The target was a bacterial ribonuclease H.

Target sequence: MICYTDGACKGNPGPAGAGALVVLPDGSRLEGSLALGIATNNVGELAAIGLALDLLEEASVGPEAPVRVFSDSKYVRGVLAQGWKAKANGDLIRGLRTRLAARPGTRLEWVAGHTGLEGNERADALAGMGVAGIVVHRRLPALSGASASTGSVA

Starting binder sequence: QPSERFDRFRLFLSQFILRQLEEQFEELKNSGNGSEEDLKALEKLVEQQRRQVREAAREYERAQ

A model of the two together, with the target as the first chain:
Amino acid sequence: MICYTDGACKGNPGPAGAGALVVLPDGSRLEGSLALGIATNNVGELAAIGLALDLLEEASVGPEAPVRVFSDSKYVRGVLAQGWKAKANGDLIRGLRTRLAARPGTRLEWVAGHTGLEGNERADALAGMGVAGIVVHRRLPALSGASASTGSVA
Amino acid sequence: QPSERFDRFRLFLSQFILRQLEEQFEELKNSGNGSEEDLKALEKLVEQQRRQVREAAREYERAQ
Repeated sequence: MICYTDGACKGNPGPAGAGALVVLPDGSRLEGSLALGIATNNVGELAAIGLALDLLEEASVGPEAPVRVFSDSKYVRGVLAQGWKAKANGDLIRGLRTRLAARPGTRLEWVAGHTGLEGNERADALAGMGVAGIVVHRRLPALSGASASTGSVA
Repeated sequence: QPSERFDRFRLFLSQFILRQLEEQFEELKNSGNGSEEDLKALEKLVEQQRRQVREAAREYERAQ
């Protein structure tokens, strides 16, 4: 299973949002956005990871199930996978670390940007909706175009 | 429940962001380096975020 995540922020601090998309084995999808109000880009990136974990739980994805969660944030990589000291955002980071530790099948993976094109672009669009104050939370049926994001990432 | 957990995370995030804004406001106020306009702008953001926390809390309680 694949999750795409993105945080967005207009200014830093400024209007911030988070977006996440989960592609399930049957090709159906869960997607969401969060409207964060005035926050930082790093809070947006962290929130997107938490949103992806929420969507996995909603889909009843077990903790041992193999899941790849994509992020392009070096900050997220550092504080959630590389043991960087969390001088800021400590409560949010500790909560996310606990949730990730409870899911041994889930791996955070870092990409320079484009991994499956549509999945990455959709997470970016969802984060932008969050910046605009639009909260999204929905399940969608499989799409024929989803094969590019599924086939190229597996 | 999926909507309950979603609302719980939103509440947590709204509270987390409020604490950060309150800390920034107090630091700027106590430093003496902030202009009156900067203090008023940041105070307005804190009040806006307090309203967001109240709304998120109501949504979370309704989903119980």

All structures and outcomes described here are predictions, and none was tested by experiment.

## Round 1: F12W+Q52H

In the starting binder, F12 on the first helix rested against target L92, while Q52 on the second had no steady partner. With F12W+Q52H the modelled interface improved, and this design became the template, the best so far and the basis for further mutations. W12 reached target D91 as well as L92. H52 lay along target strand residues A35 to G37, hydrogen-bonding to their backbone, and binder Q49 gained a bond to the same strand. Anchoring the second helix plausibly helped, although neither mutation was tested alone.

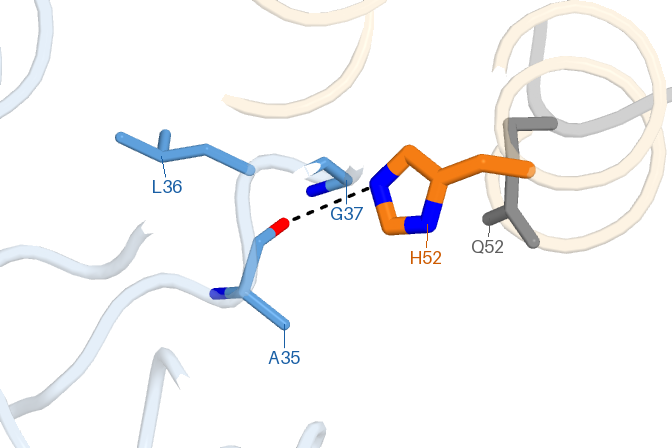
Q52H beside target A35, L36 and G37, with the old side chain gray, the new one orange and target residues blue. These views use one predicted model apiece and draw its polar contacts as dashes; only those that persist from model to model count as bonds in the text.

## Round 2: Q1S+F16T+H52Y

Binder Q1 only grazed target E58 and H137, whereas F16 covered target N89, D91 and L92, and H52 held the strand. The predicted loss was large, and the binder could no longer be placed reliably. Shrinking F16 or disturbing the histidine's hydrogen bonds could each have been responsible.

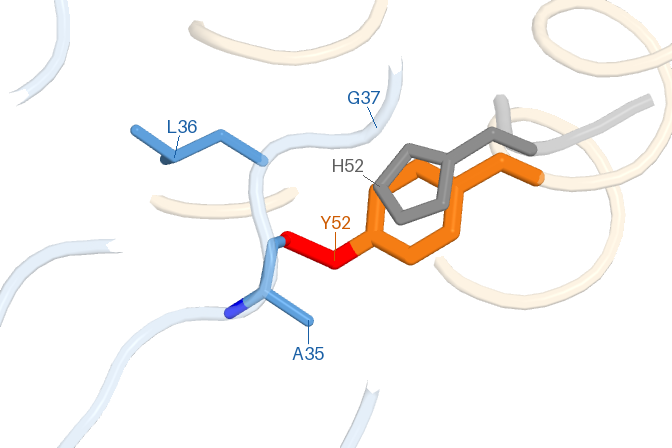
H52Y with target A35, L36 and G37.

## Round 3: F9S+I17M+L21R

Binder F9 had touched target L34 and G50, I17 target L36, A39 and V43, and L21 target P13 and I38. The modelled interface deteriorated sharply, leaving no dependable binding mode. Serine and arginine probably suited these nonpolar surfaces poorly, but the individual effects could not be separated.

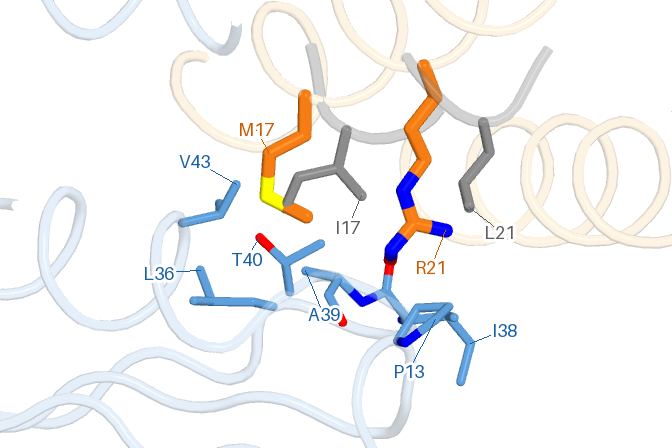
I17M and L21R among target P13, L36, I38, A39 and V43.

## Round 4: R10P

Proline replaced binder R10, which leaned on target L34. A predicted loss followed. P10 still met L34, but binder F6 lost contact with that residue, and R5 lost its salt bridge to target E57. Lacking a backbone amide hydrogen, proline may have distorted the first helix.

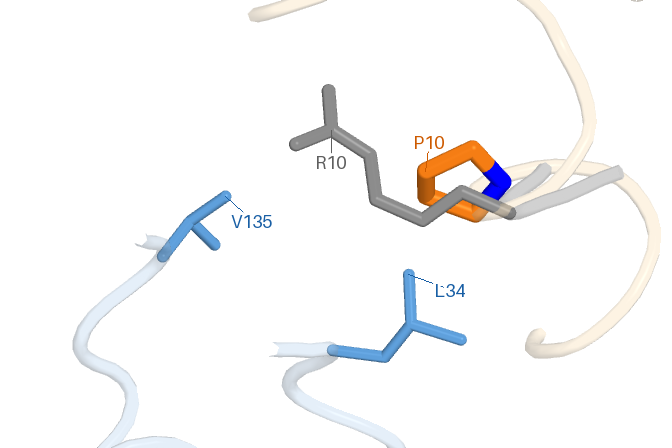
R10P near target L34 and V135.

## Round 5: F16K

The ring of binder F16, lying across target N89, D91 and L92, was exchanged for lysine. The modelled interface deteriorated. K16 formed a salt bridge with D91 but gave up N89 and L92, suggesting that a charge pair could not make up for the ring's broad packing.

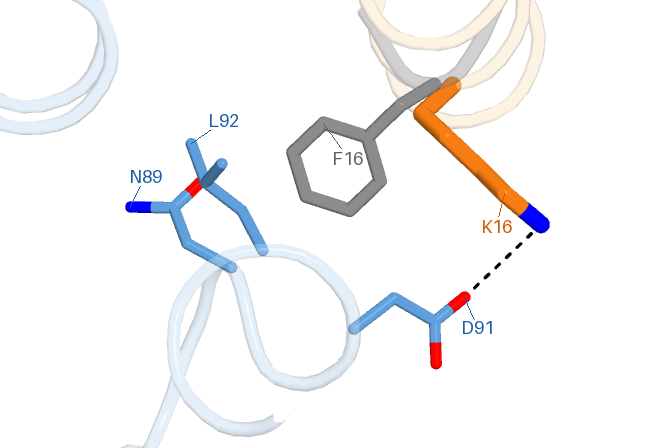
F16K facing target N89, D91 and L92.

## Round 6: R5L+F6L+F9I

Binder R5 had paired with target E57, F6 had contacted target L34, L51 and H137, and F9 had covered target L34 and G50. Together the mutations brought a large predicted loss. L5 merely brushed target D54, L6 retained only H137, and I9 met L34 and D54. Removing a salt bridge and both rings probably left this end of the helix poorly seated.

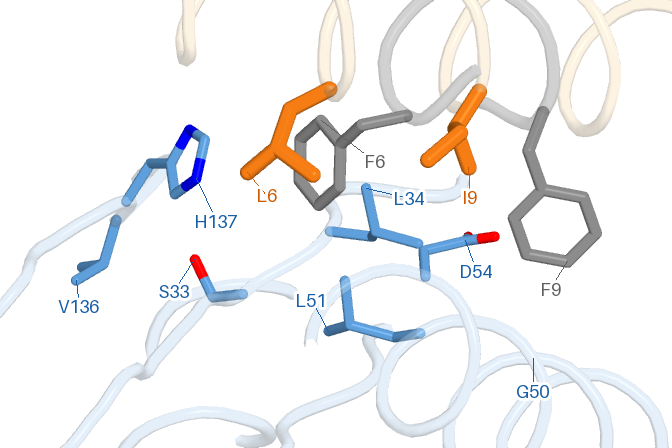
F6L and F9I with target L34, G50, L51, D54 and H137.

## Round 7: L21I

Binder L21, in contact with target P13 and I38, was changed to its isomer. The result was a predicted loss. I21 kept I38 but not P13, perhaps because a side chain branched nearer the backbone could not span both.

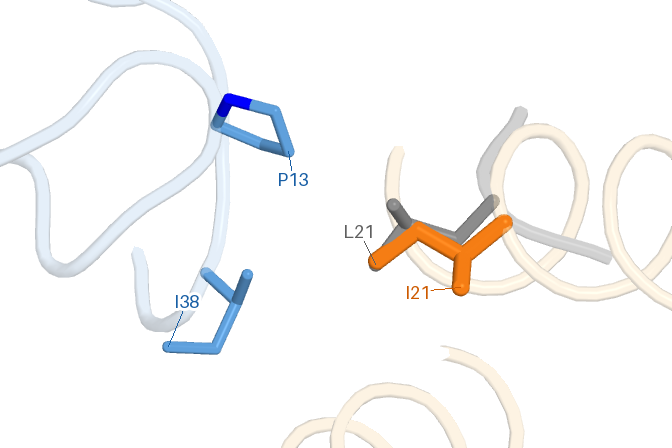
L21I beside target P13 and I38.

## Round 8: F16L

Leucine took the place of binder F16 over target N89, D91 and L92. The modelled interface deteriorated. L16 held D91 and L92 but missed N89, and binder H52 lost its hydrogen bond to target G37. Hydrophobicity alone seemed insufficient without the reach of the phenyl ring.

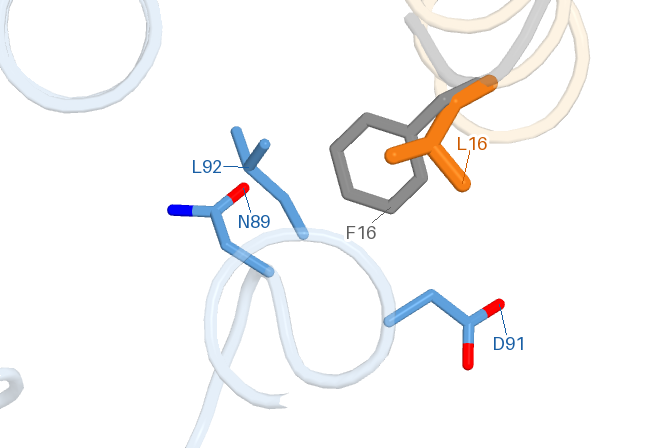
F16L against target N89, D91 and L92.

## Round 9: I17F

Binder I17, nestled among target L36, A39 and V43, became phenylalanine. This caused a large predicted loss, and the model found no convincing arrangement of the complex. The ring was probably too bulky for the space that isoleucine had filled.

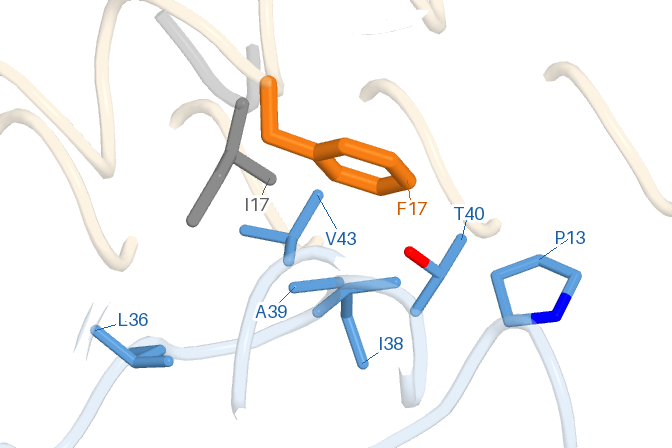
I17F among target L36, I38, A39 and V43.

## Round 10: F6W

Tryptophan was substituted for binder F6, which sat against target L34, L51 and H137. The modelled interface deteriorated. W6 kept those partners and added target D54, V135 and V136, so the contacts did not explain the result.

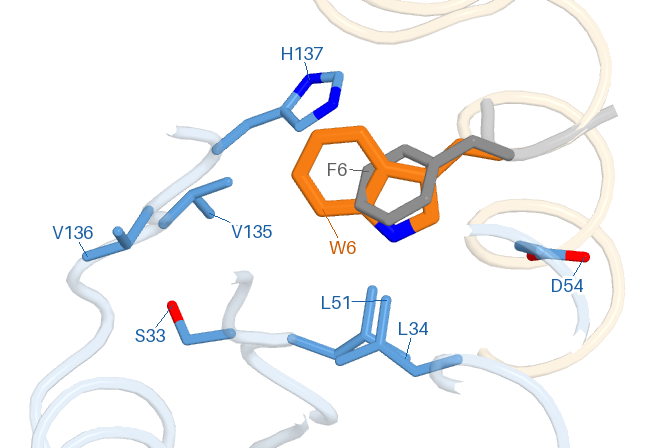
F6W with target L34, L51, D54 and V135 to H137.

## Round 11: F9Y

This mutation added a hydroxyl to binder F9, whose ring lay on target L34 and G50. It produced a predicted gain and entered the template. Y9 kept both contacts, added target L51 and D54, and hydrogen-bonded to the backbone of target A47. Binder S3 also gained a bond to target E58. The hydroxyl likely secured the ring by finding a polar backbone partner within a largely nonpolar site.

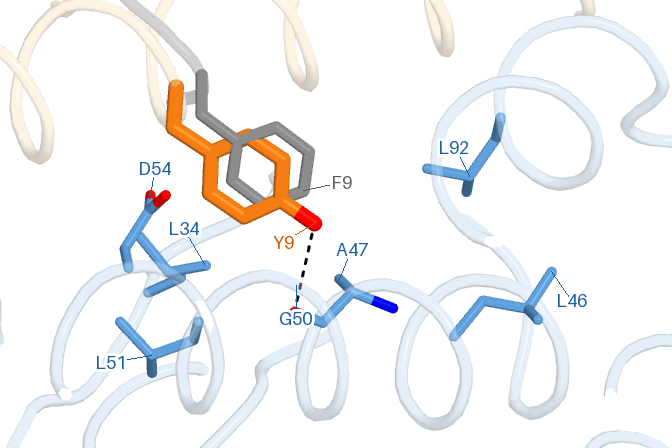
F9Y amid target L34, A47, G50, L51 and D54.

## Round 12: L45F

Binder L45, on the second helix against target I38, was enlarged to phenylalanine. The modelled interface was essentially unchanged in quality, and the template kept leucine. F45 additionally reached target P13, and binder Q48 settled on I38, but this extra packing apparently counted for little.

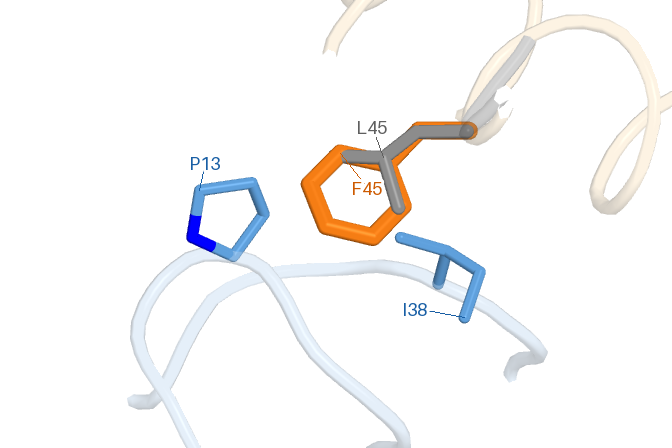
L45F next to target P13 and I38.

## Round 13: F16H+H52M

Binder F16 had covered target N89, D91 and L92, while H52 had hydrogen-bonded to the backbone of target A35 and G37. Mutating both gave a predicted loss. H16 bonded to N89 and touched L92 but left D91, and M52 rested on A35 and G37 without hydrogen bonds. Either the reduced packing or the missing strand bonds may have been costly.

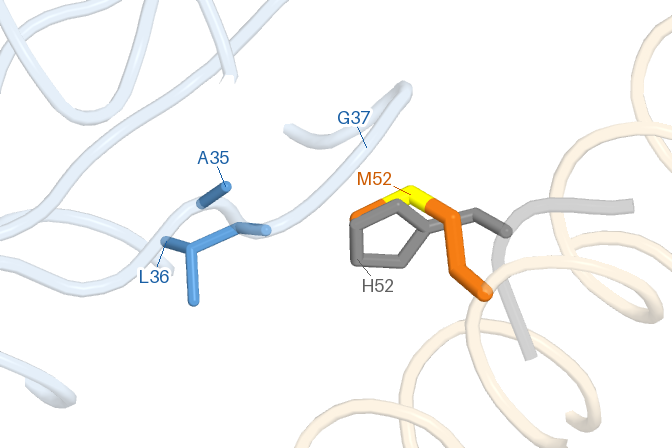
H52M along target A35, L36 and G37.

## Round 14: Y9M

Methionine replaced binder Y9, which contacted target L34, G50, L51 and D54 and bonded to the A47 backbone. The modelled interface deteriorated severely. M9 preserved the packing partners but not the hydrogen bond, and binder S3 lost its bond to target E58. Since phenylalanine had served without a hydroxyl, the flat, rigid ring probably mattered as well.

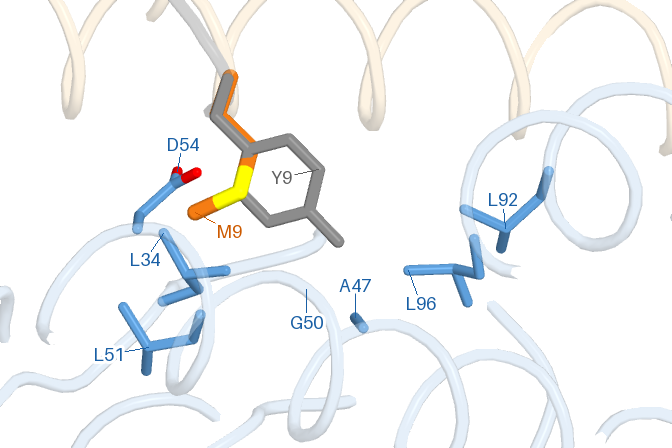
Y9M with target L34, A47, G50, L51 and D54.

## Round 15: W12Q+L13W+Q49M

Binder W12 had lain on target D91 and L92, L13 had fitted between target L36, A47 and L92, and Q49 had bonded to the backbone of target L36 and I38. A large predicted loss resulted, with the binder's position left uncertain. Crowding at position 13, lost packing at 12 and lost hydrogen bonds at 49 were all possible causes.

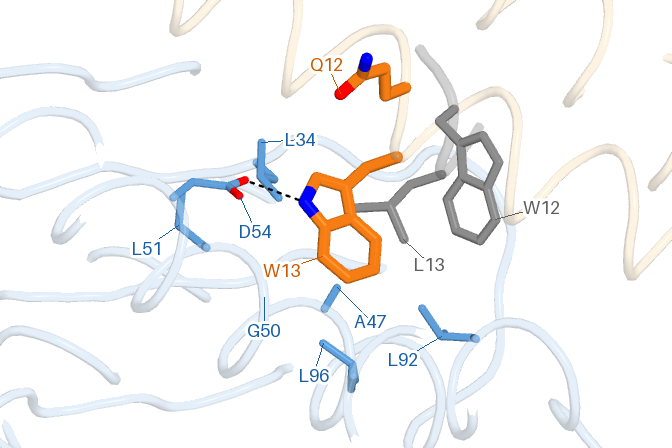
L13W and W12Q near target L34, A47, L92 and L96.

## Round 16: L13V+Q49Y

Valine shortened binder L13, the neighbor of target L36, A47 and L92, while tyrosine replaced Q49 along target L36 to I38. The modelled interface deteriorated greatly, and no reliable complex emerged. Valine may have underfilled its site, or tyrosine may have failed to reproduce the amide's backbone bonds.

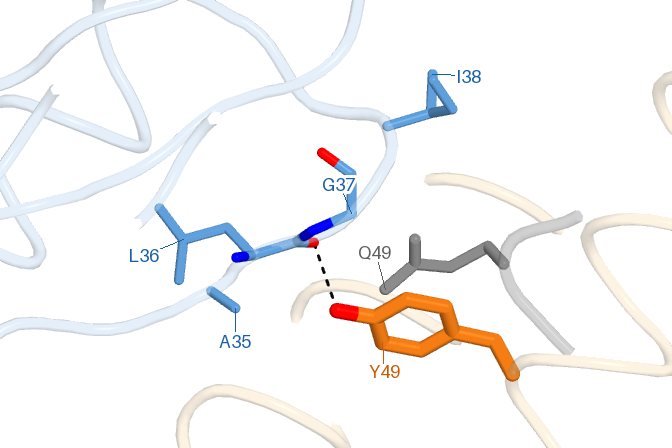
Q49Y beside target A35 to I38.

## Round 17: Q48L

Binder Q48, which only skimmed target I38, became leucine. There was no appreciable predicted gain or loss, so the template stood. L48 made fuller contact with I38, but the position appeared too peripheral to matter much.

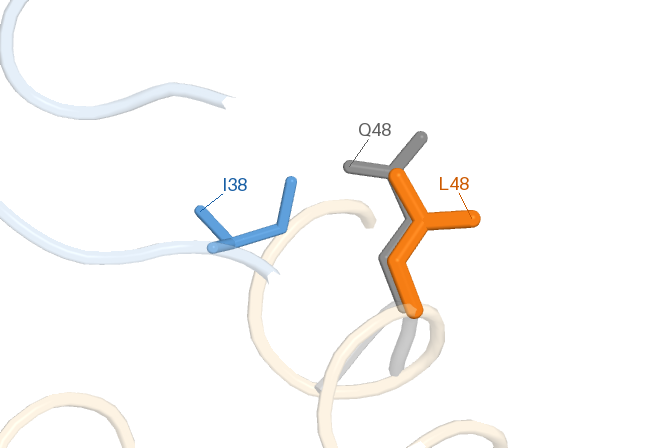
Q48L next to target I38.

## Round 18: R10M

Binder R10, resting on target L34, was mutated to methionine. The modelled interface improved, and the mutation was carried forward. M10 retained L34 and added target A35 and V135, although binder S3 lost its bond to target E58. An uncharged, helix-compatible side chain likely matched this nonpolar patch better.

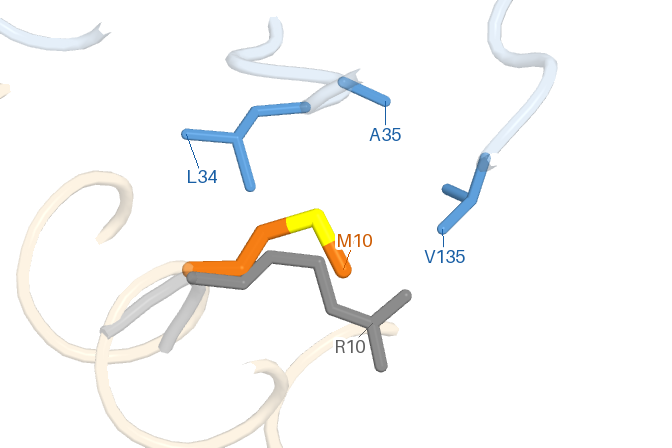
R10M against target L34, A35 and V135.

## Round 19: D7F+M10L+L45F

Binder D7 had lacked a stable contact, M10 had touched target L34, A35 and V135, and L45 had met target I38. The combination yielded a predicted gain and became the template. F7 reached V135, L10 kept L34 and V135, and F45 spanned target P13 and I38. Because L45F alone had been neutral on an earlier template, the nonpolar cover around V135 was a plausible cause, though no mutation could be credited individually.

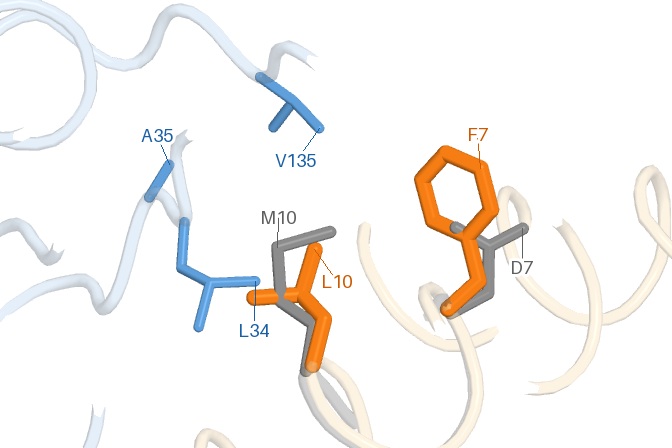
M10L and D7F with target L34, A35 and V135.

## The final design and the target's preferences

The design from round 19 was the best overall. It carried D7F+F9Y+R10L+F12W+L45F+Q52H, and its confidently modelled interface represented a large predicted gain over the start.

Final binder sequence: QPSERFFRYLLWLSQFILRQLEEQFEELKNSGNGSEEDLKALEKFVEQQRRHVREAAREYERAQ

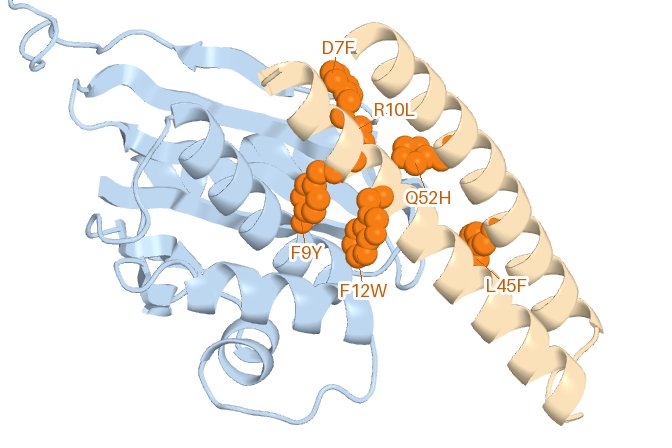
The final complex, with the target pale blue, the binder pale orange and side chains that differ from the start as orange spheres.

The predictions favored a hydrophobic face on the binder's first helix, with each side chain sized to its site. Tyrosine at 9 combined ring packing with a bond to the target A47 backbone, and phenylalanine fared best at 6 and 16. Aliphatic L13 and I17 lay against target L36, while methionine or leucine at 10 covered target L34 and V135. F7 and W12 extended this face, though each arrived alongside other mutations. At its margins, binder R5 and R19 paired with target E57 and D91.

On the second helix, the favored designs used H52 and Q49 to hydrogen-bond to the target backbone from A35 to I38, whereas extra nonpolar contact at binder position 45 or 48 did little alone. The predictions argued against proline at 10, larger aromatics at 6 or 17, isoleucine at 21 and loss of the ring at 9 or 16. Overall, they favored close fit and backbone hydrogen bonds over simply touching more of the target.